# A nanobody against a universal stress protein

The starting design was a 119-residue nanobody modelled against a universal stress protein. All structures and changes in binding described here were computed from predicted interfaces, and none was measured.

Target sequence: MYKKIIVPVDLSATDKGEKILEKAKALLDPDGEIVLINVVEELPGYMAIDLPVDLIENAIKDAKAKLSDLKTKAGFKGSQEIRSGAPAREIIAAAEEHKADLIIIASHTPDFSNYFIGATADRVVRHAKCSVLVDR

Starting nanobody: QVKLQESGGGLVQPGGSLRLSCASSVPLSKFVLTGWYRQAPGKQRELVAGILIRGLQLYADSVKGRFTISRDDAKNTVFLQMNSLTTEDTAVYYCNAATPVNGIRIDYWGQGTQVTVSS

Co-folded model of the target and the binder:
Amino acid sequence: MYKKIIVPVDLSATDKGEKILEKAKALLDPDGEIVLINVVEELPGYMAIDLPVDLIENAIKDAKAKLSDLKTKAGFKGSQEIRSGAPAREIIAAAEEHKADLIIIASHTPDFSNYFIGATADRVVRHAKCSVLVDR
Amino acid sequence: QVKLQESGGGLVQPGGSLRLSCASSVPLSKFVLTGWYRQAPGKQRELVAGILIRGLQLYADSVKGRFTISRDDAKNTVFLQMNSLTTEDTAVYYCNAATPVNGIRIDYWGQGTQVTVSS
């Protein structure tokens, strides 16, 4: 059983996030905690040139609300956070910051999902300092 | 060659609903940002809603709570569900997709679809 599990989720597919969270709960010690995270892509200024200045901040606030709802629905002890940056780097950093002993990550999405999601899982497996479960 | 094709526009009464679709000739994973802009007569084109490649949804304040953006990666299609429409929503709606190329934002645009909200 594990004491601290990192669970990255894709907010466009919350039903998949619910299934991964059920697996995390099954692997969790009675006193254990789950850290639910979403990693958002940073937009360089040239990509955001015609966006209102507060648009991204409001979107992150909405993402935090979605994570909170998912935590409440799934019913686990722990926390949620939004991180910005490269997905694998931020997942690994969260695991180190929280002293996690497990990361559960999806290996890919089958629908025209691309190397990016597979590349994230590959990089996490290669570089994480704790156990990694790749959910298929 | 990227092509974006909108559908679903039309005439609707206030309080009604419409669903816009934007079909892409390439996988949506090719774009960092996809979404919808609109332009009413005499006004500047404005962002209505967007979705980032990892699913972060962006909404203009004027449509938040009424409009929902979504995507279906299997169909290469982005949707805009528009509920509780008012006459202020009357505009041409354009599908947009954006990707970086060598530090430059490259945009692709559909031809637009008219949405008219009137009694």

Numbering is sequential along each chain, with no antibody scheme. Residues belong to the binder unless labelled as the target's.

CDR2 supplied much of the starting interface. L52 lay against target L43, L56 against target V40 and A59, and L58 against the helical target residues L55 and I56. Nearby, V32 of CDR1 met target M47, while P100 and R105 of CDR3 covered target Y46 and M47. R105 and framework Y37 both engaged target D50, and K64 formed a salt bridge with target D62. Each trial was compared with the parent sequence, the best design up to that point.

## CDR2 beside the target's strand

Trial 1 made K30S and I53G, a probable improvement in binding. Position 30 of CDR1 had no steady contact with either side chain, and position 53 of CDR2 only grazed target E41 before and after. The gains lay elsewhere: V32 reached target L43, L33 met target M47, and I51 met target S12. Removing a branched side chain may have let CDR2 settle, though neither mutation was tested alone. Both were kept.

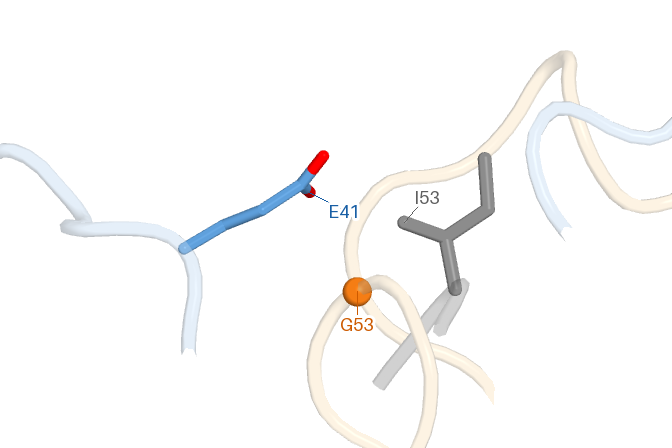
I53G near target E41, with the old side chain in gray, the new in orange and target residues in blue. Dashes in these pictures mark polar contacts in a single prediction; the text follows the consensus of the predictions, so the two can differ.

Trial 2 examined G55S and Q57P, and predicted binding was enhanced. G55 had only brushed the target's D10–S12 loop, whereas serine hydrogen-bonded to target L11, N38 and V39, partly through its own backbone. Proline gave up glutamine's contact with target S12 and hydrogen bond to target K66, and rested on target L11. The R54 backbone also bonded to target S12. A small polar residue near a rigid one plausibly fitted CDR2 to this loop and strand. Both mutations joined the parent sequence.

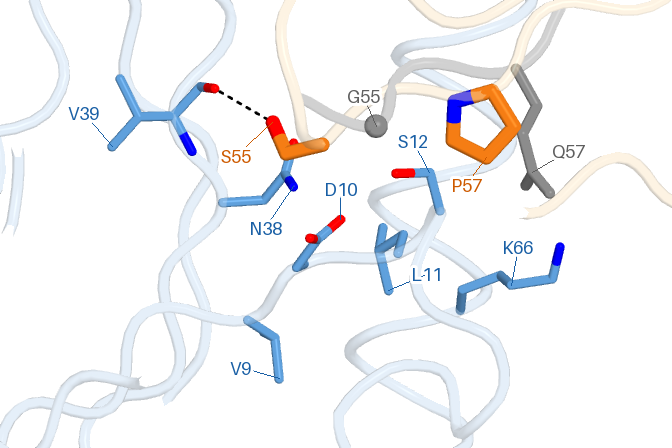
G55S and Q57P among target D10, L11, S12, N38, V39 and K66.

With L56M and Y59R in trial 3, the binder was expected to bind far less tightly. Methionine covered target V40, A59 and I60 as leucine had, and arginine, like tyrosine, only skimmed the target's helix. However, the backbone hydrogen bonds from R54 and S55 to the target's L11–S12 segment disappeared, suggesting that CDR2 sat less well. The parent sequence stood.

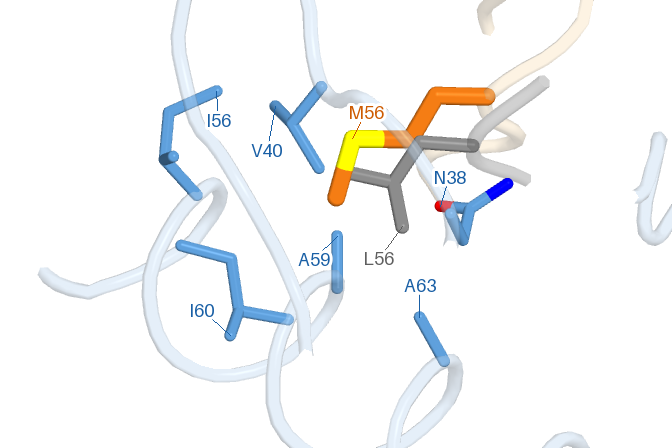
L56M beside target V40, A59 and I60.

## The patch around target L43 and M47

Trial 4 introduced L33A and L52I, probably a severe impairment. Both leucines had lain against target L43, and without them no reliable binding pose emerged. Alanine shortens the reach of a side chain and isoleucine moves its branch toward the backbone, so either could have spoiled this hydrophobic fit. Neither was kept.

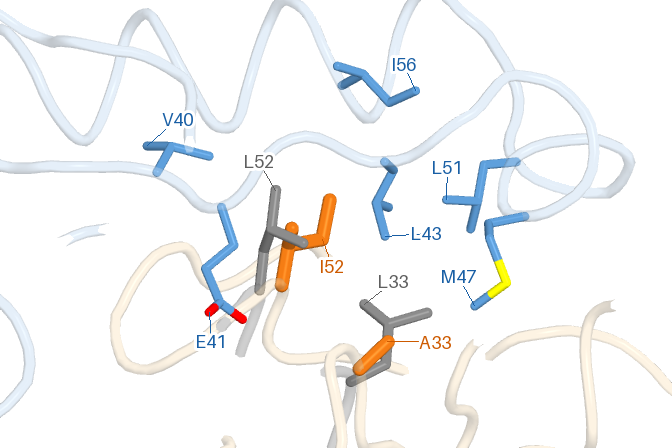
L33A and L52I around target L43, M47 and L51.

Trial 5 examined V32W and R105V. Predicted binding was greatly diminished, and the model could not place the binder with confidence. V32 and R105 had both touched target M47, with arginine also bonding to its backbone. Tryptophan may have crowded the site, and valine has no side-chain donor to replace that bond. The pair was dropped.

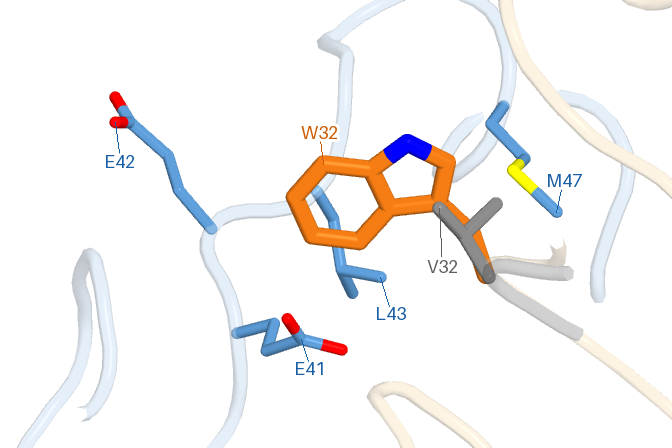
V32W near target L43 and M47.

With L33F and T99S in trial 6, weaker binding was expected. Phenylalanine lost leucine's hold on target L43 and merely grazed target L51, while position 99 of CDR3 remained at the fringe of target M47. S55 also lost its backbone bonds to target L11 and N38. The larger ring may have displaced the neighbouring loop, and the parent sequence was retained.

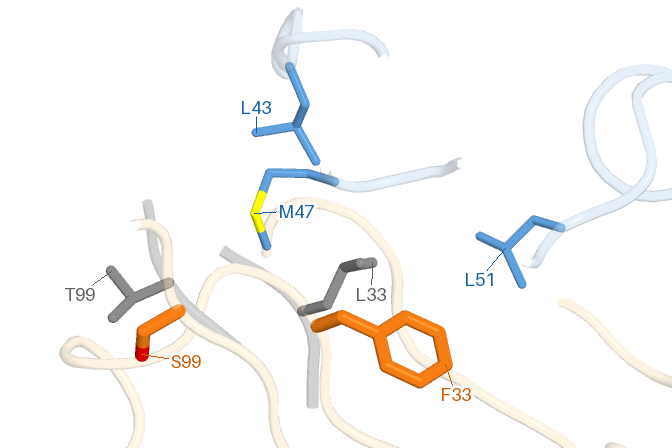
L33F and T99S near target L43, M47 and L51.

## Side chains along CDR2 and CDR3

Trial 7 brought P57Y and G103M, a probable impairment. Tyrosine lay on target S12 instead of L11, and methionine pressed on target Y46, which glycine had scarcely reached. The pose shifted, separating L33 from target L43 and breaking the R54 backbone bond to target S12. The added CDR3 contact apparently did not compensate, and both mutations were discarded.

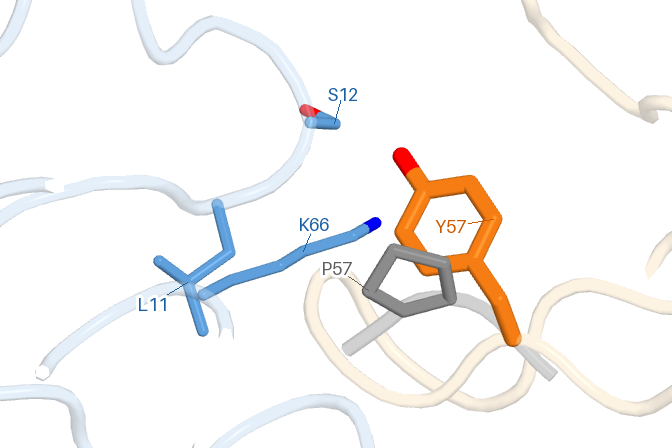
P57Y with target L11, S12 and K66.

Trial 8 examined G53S and L56F, and predicted binding fell sharply. Serine added a hydrogen bond to target E41, and phenylalanine extended leucine's contacts to target A63. Yet S55 lost its bond to target V39, and framework residues S70 and R71 lost contacts with target T14 and S12. Extra bulk may have propped CDR2 out of position, so that local gains cost contacts farther away. Neither mutation was kept.

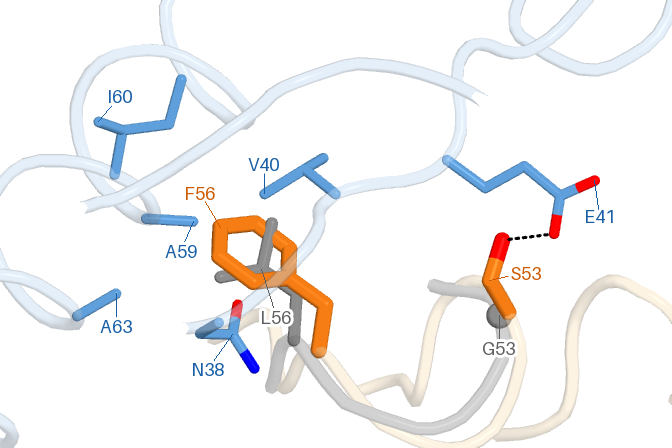
G53S and L56F beside target V40, E41, A59, I60 and A63.

With G103V and R105F in trial 9, the binder was expected to bind much less tightly. No dependable pose was found. Phenylalanine could not reproduce arginine's hydrogen bond to the target M47 backbone, and valine may have restricted CDR3 where glycine had skirted target Y46. The parent sequence was unchanged.

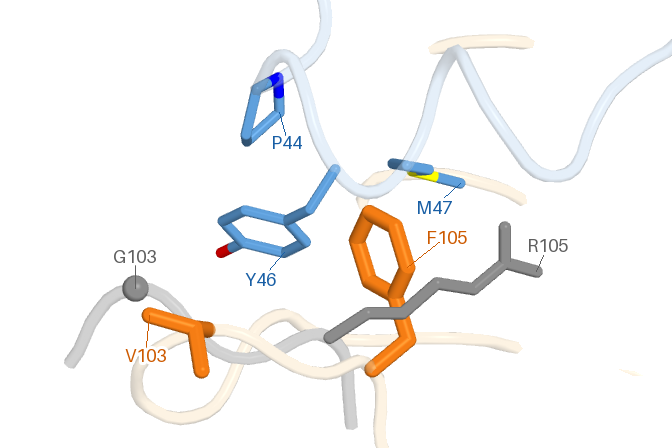
G103V and R105F near target P44, Y46 and M47.

Trial 10 made P57L and P100A, probably a large setback for binding. Leucine traded proline's contact with target L11 for S12, and S55 rearranged, losing its backbone bonds to target L11 and N38. In CDR3, alanine kept target Y46 but no longer covered target M47. Removing the prolines may have loosened both loops, and the pair was dropped.

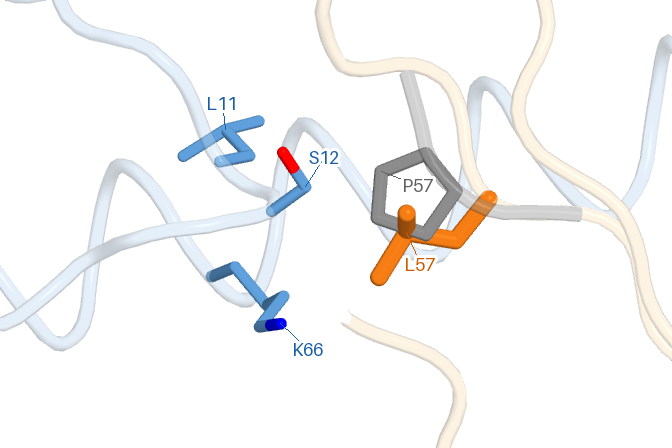
P57L beside target L11, S12 and K66.

Trial 11 examined R54K and L56F, which diminished predicted binding. Lysine reached target H108, replacing the backbone bond that position 54 had made to target S12. Phenylalanine again extended to target A63, and again S55 lost target V39 and S70 lost target T14. The repeated pattern suggested that the ring disturbed its surroundings. Neither mutation was carried forward.

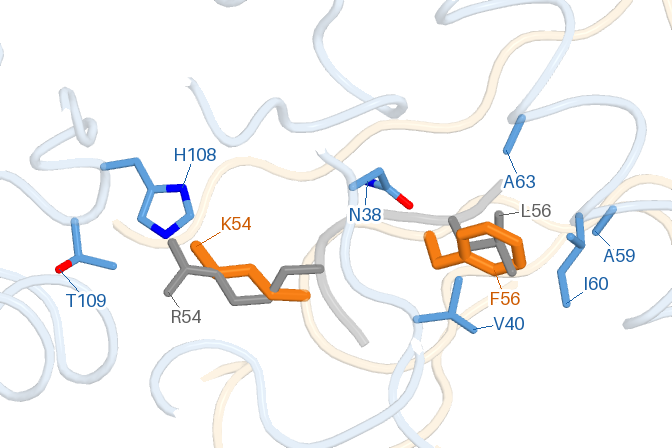
R54K and L56F with target V40, A59, I60, A63 and H108.

## CDR1 and the neighbouring loops

With V32P, T34L and I104E in trial 12, tighter binding was expected. Position 32 moved from target M47 to L43, taking over a contact that L33 and L52 gave up. Position 34 still had no steady contact, and position 104 still only brushed target Y46. In CDR2, L52 met target I56, G53 formed a backbone hydrogen bond with target E41, and R54 exchanged its bond to target S12 for a salt bridge with that glutamate. Reshaping CDR1 may have let CDR2 align with the strand, although no single mutation could be credited. All three entered the parent sequence.

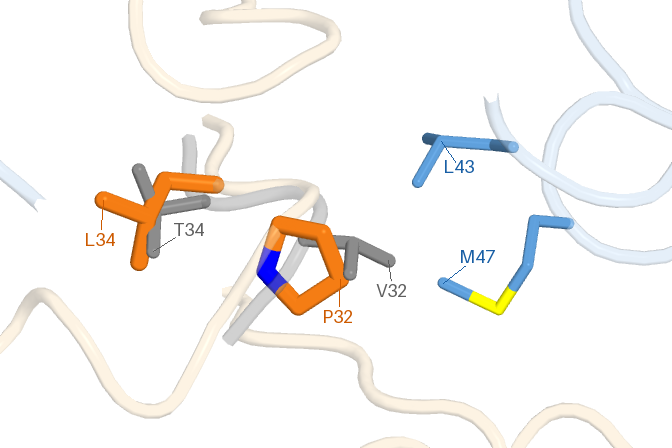
V32P and T34L with target L43 and M47.

Trial 13 combined S30D, P57S and G103L, probably a major impairment. Position 30 remained without a steady partner, and leucine gained contact with target Y46. Serine abandoned proline's place on target L11 and S12, and the G53 backbone bond to target E41 vanished. A more flexible CDR2 was a plausible cause. None of the mutations was kept.

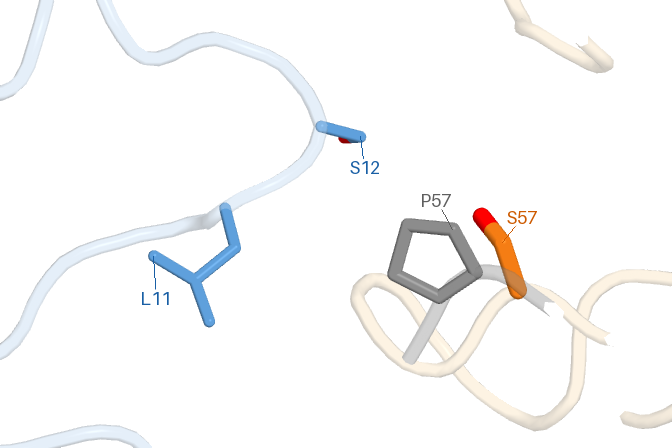
P57S beside target L11 and S12.

## Polar contacts and the interface rim

Trial 14 examined R54M, Y59R and R105G. Predicted binding was greatly diminished, with no convincing pose. The mutations removed the arginines paired with target E41 and D50, while adding one where tyrosine had skimmed target L55. Charge apparently needed a suitably placed partner, though the three effects could not be separated. The parent sequence stood.

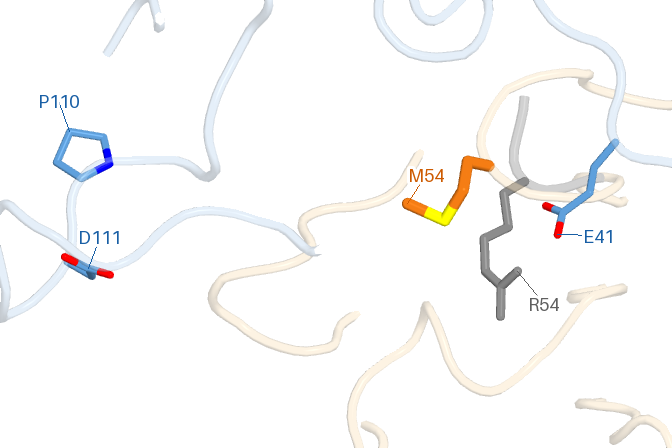
R54M near target E41, P110 and D111.

With P57T and T99A in trial 15, the binder was expected to bind less tightly. Threonine left target L11 and S12 and only grazed target A59 and K66, and I51 also lost target S12. Position 99 stayed peripheral to target M47. Every replacement of P57 had now lost target L11, suggesting that proline's shape mattered. Both mutations were discarded.

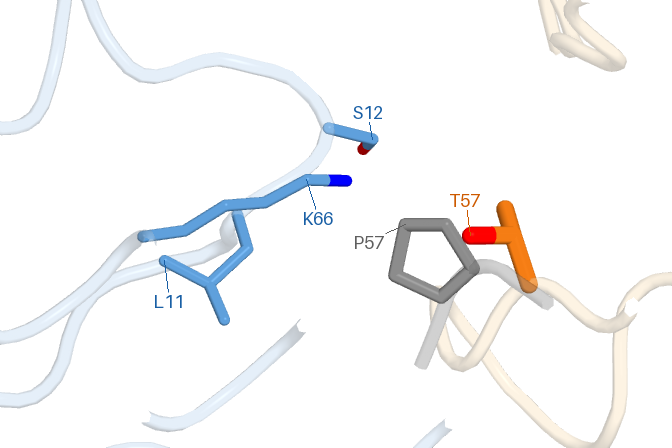
P57T with target L11, S12 and K66.

Trial 16 made T99S and E104V, probably a wash for binding. Old and new side chains alike only brushed target M47 and Y46, respectively. These rim positions seemed tolerant, which pointed tentatively to L33F as the liability in trial 6. The parent sequence was retained.

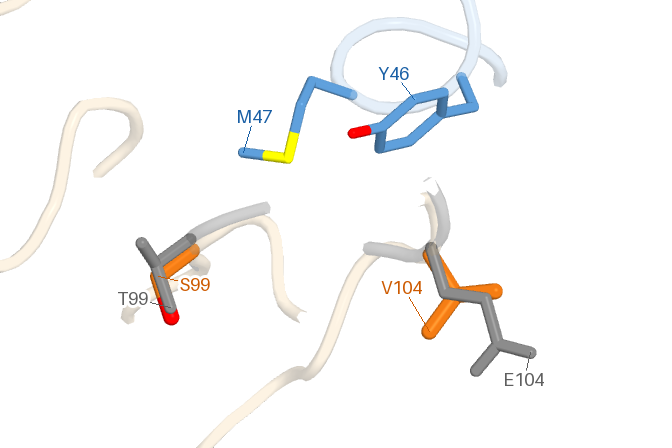
T99S and E104V near target Y46 and M47.

Trial 17 examined S55N and R105Y, and predicted binding dropped steeply. Asparagine preserved serine's bond to the target V39 backbone. Tyrosine still lay on target M47 but lost arginine's bond to its backbone and the salt bridge with target D50. Y37 also let go of target D50, and G53 of target E41. Packing alone seemed a poor substitute for arginine, though the larger residue at 55 may have contributed. Neither mutation was kept.

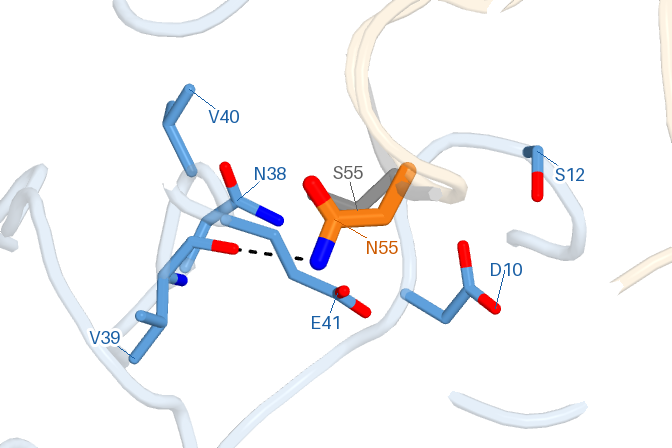
S55N among target D10, S12, N38, V39 and E41.

With L52I and E104I in trial 18, weaker binding was expected. Position 52 moved from target I56 to L43 and L51, while P32 lost target L43 and L33 lost target M47. Position 104 remained marginal to target Y46. Since valine had been tolerated there, altered branching at 52 was the likelier cause. The pair was dropped.

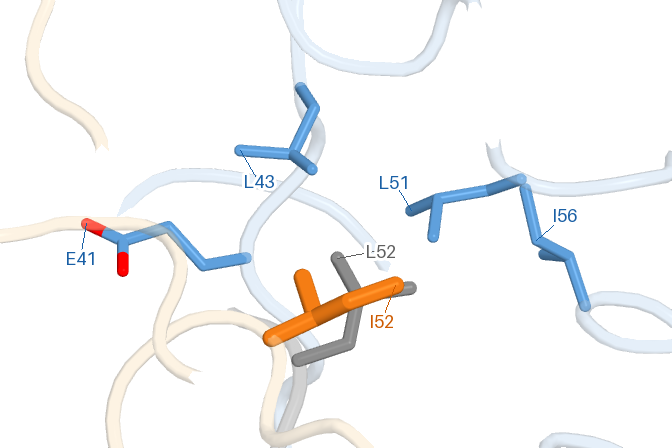
L52I among target L43, L51 and I56.

## The assembled interface

The best design was that of trial 12, carrying K30S, V32P, T34L, I53G, G55S, Q57P and I104E. Its interface was modelled with confidence, and its predicted binding was far better than the starting design's.

Final nanobody: QVKLQESGGGLVQPGGSLRLSCASSVPLSSFPLLGWYRQAPGKQRELVAGILGRSLPLYADSVKGRFTISRDDAKNTVFLQMNSLTTEDTAVYYCNAATPVNGERIDYWGQGTQVTVSS

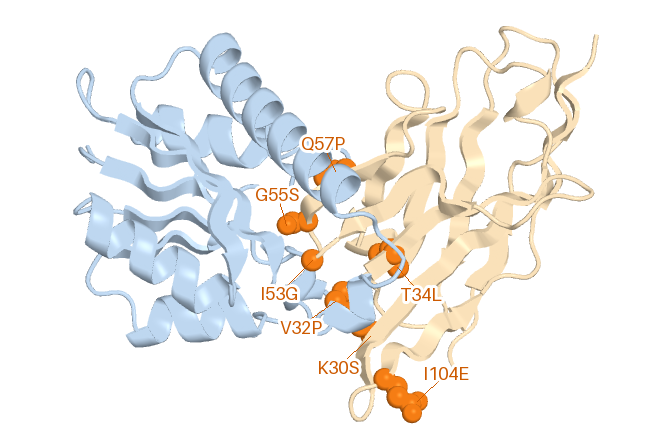
The final complex, with the target in pale blue, the binder in pale orange and side chains differing from the start as orange spheres.

The predictions favor a CDR2 fitted closely to the target's V39–E41 strand and L11–S12 loop: glycine at 53 for backbone pairing, serine at 55 for hydrogen bonding, and proline at 57 against the loop. They favor leucines at 52 and 56 on the hydrophobic face around target V40, I56, A59 and I60, with compact nonpolar P32, L33 and P100 covering target L43, Y46 and M47. Arginines at 54 and 105 suit target E41 and D50, with R105 also bonding to the target M47 backbone.

Positions 99 and 104 appear more forgiving. Because mutations always came in groups, the cautions are inferences, but the predictions argue against aromatic bulk at 32, 33 or 56, larger residues at 103, arginine at 59, and replacing P57 or R105. Above all, they disfavor added side-chain contact that costs CDR2 its hydrogen bonds to the target's backbone.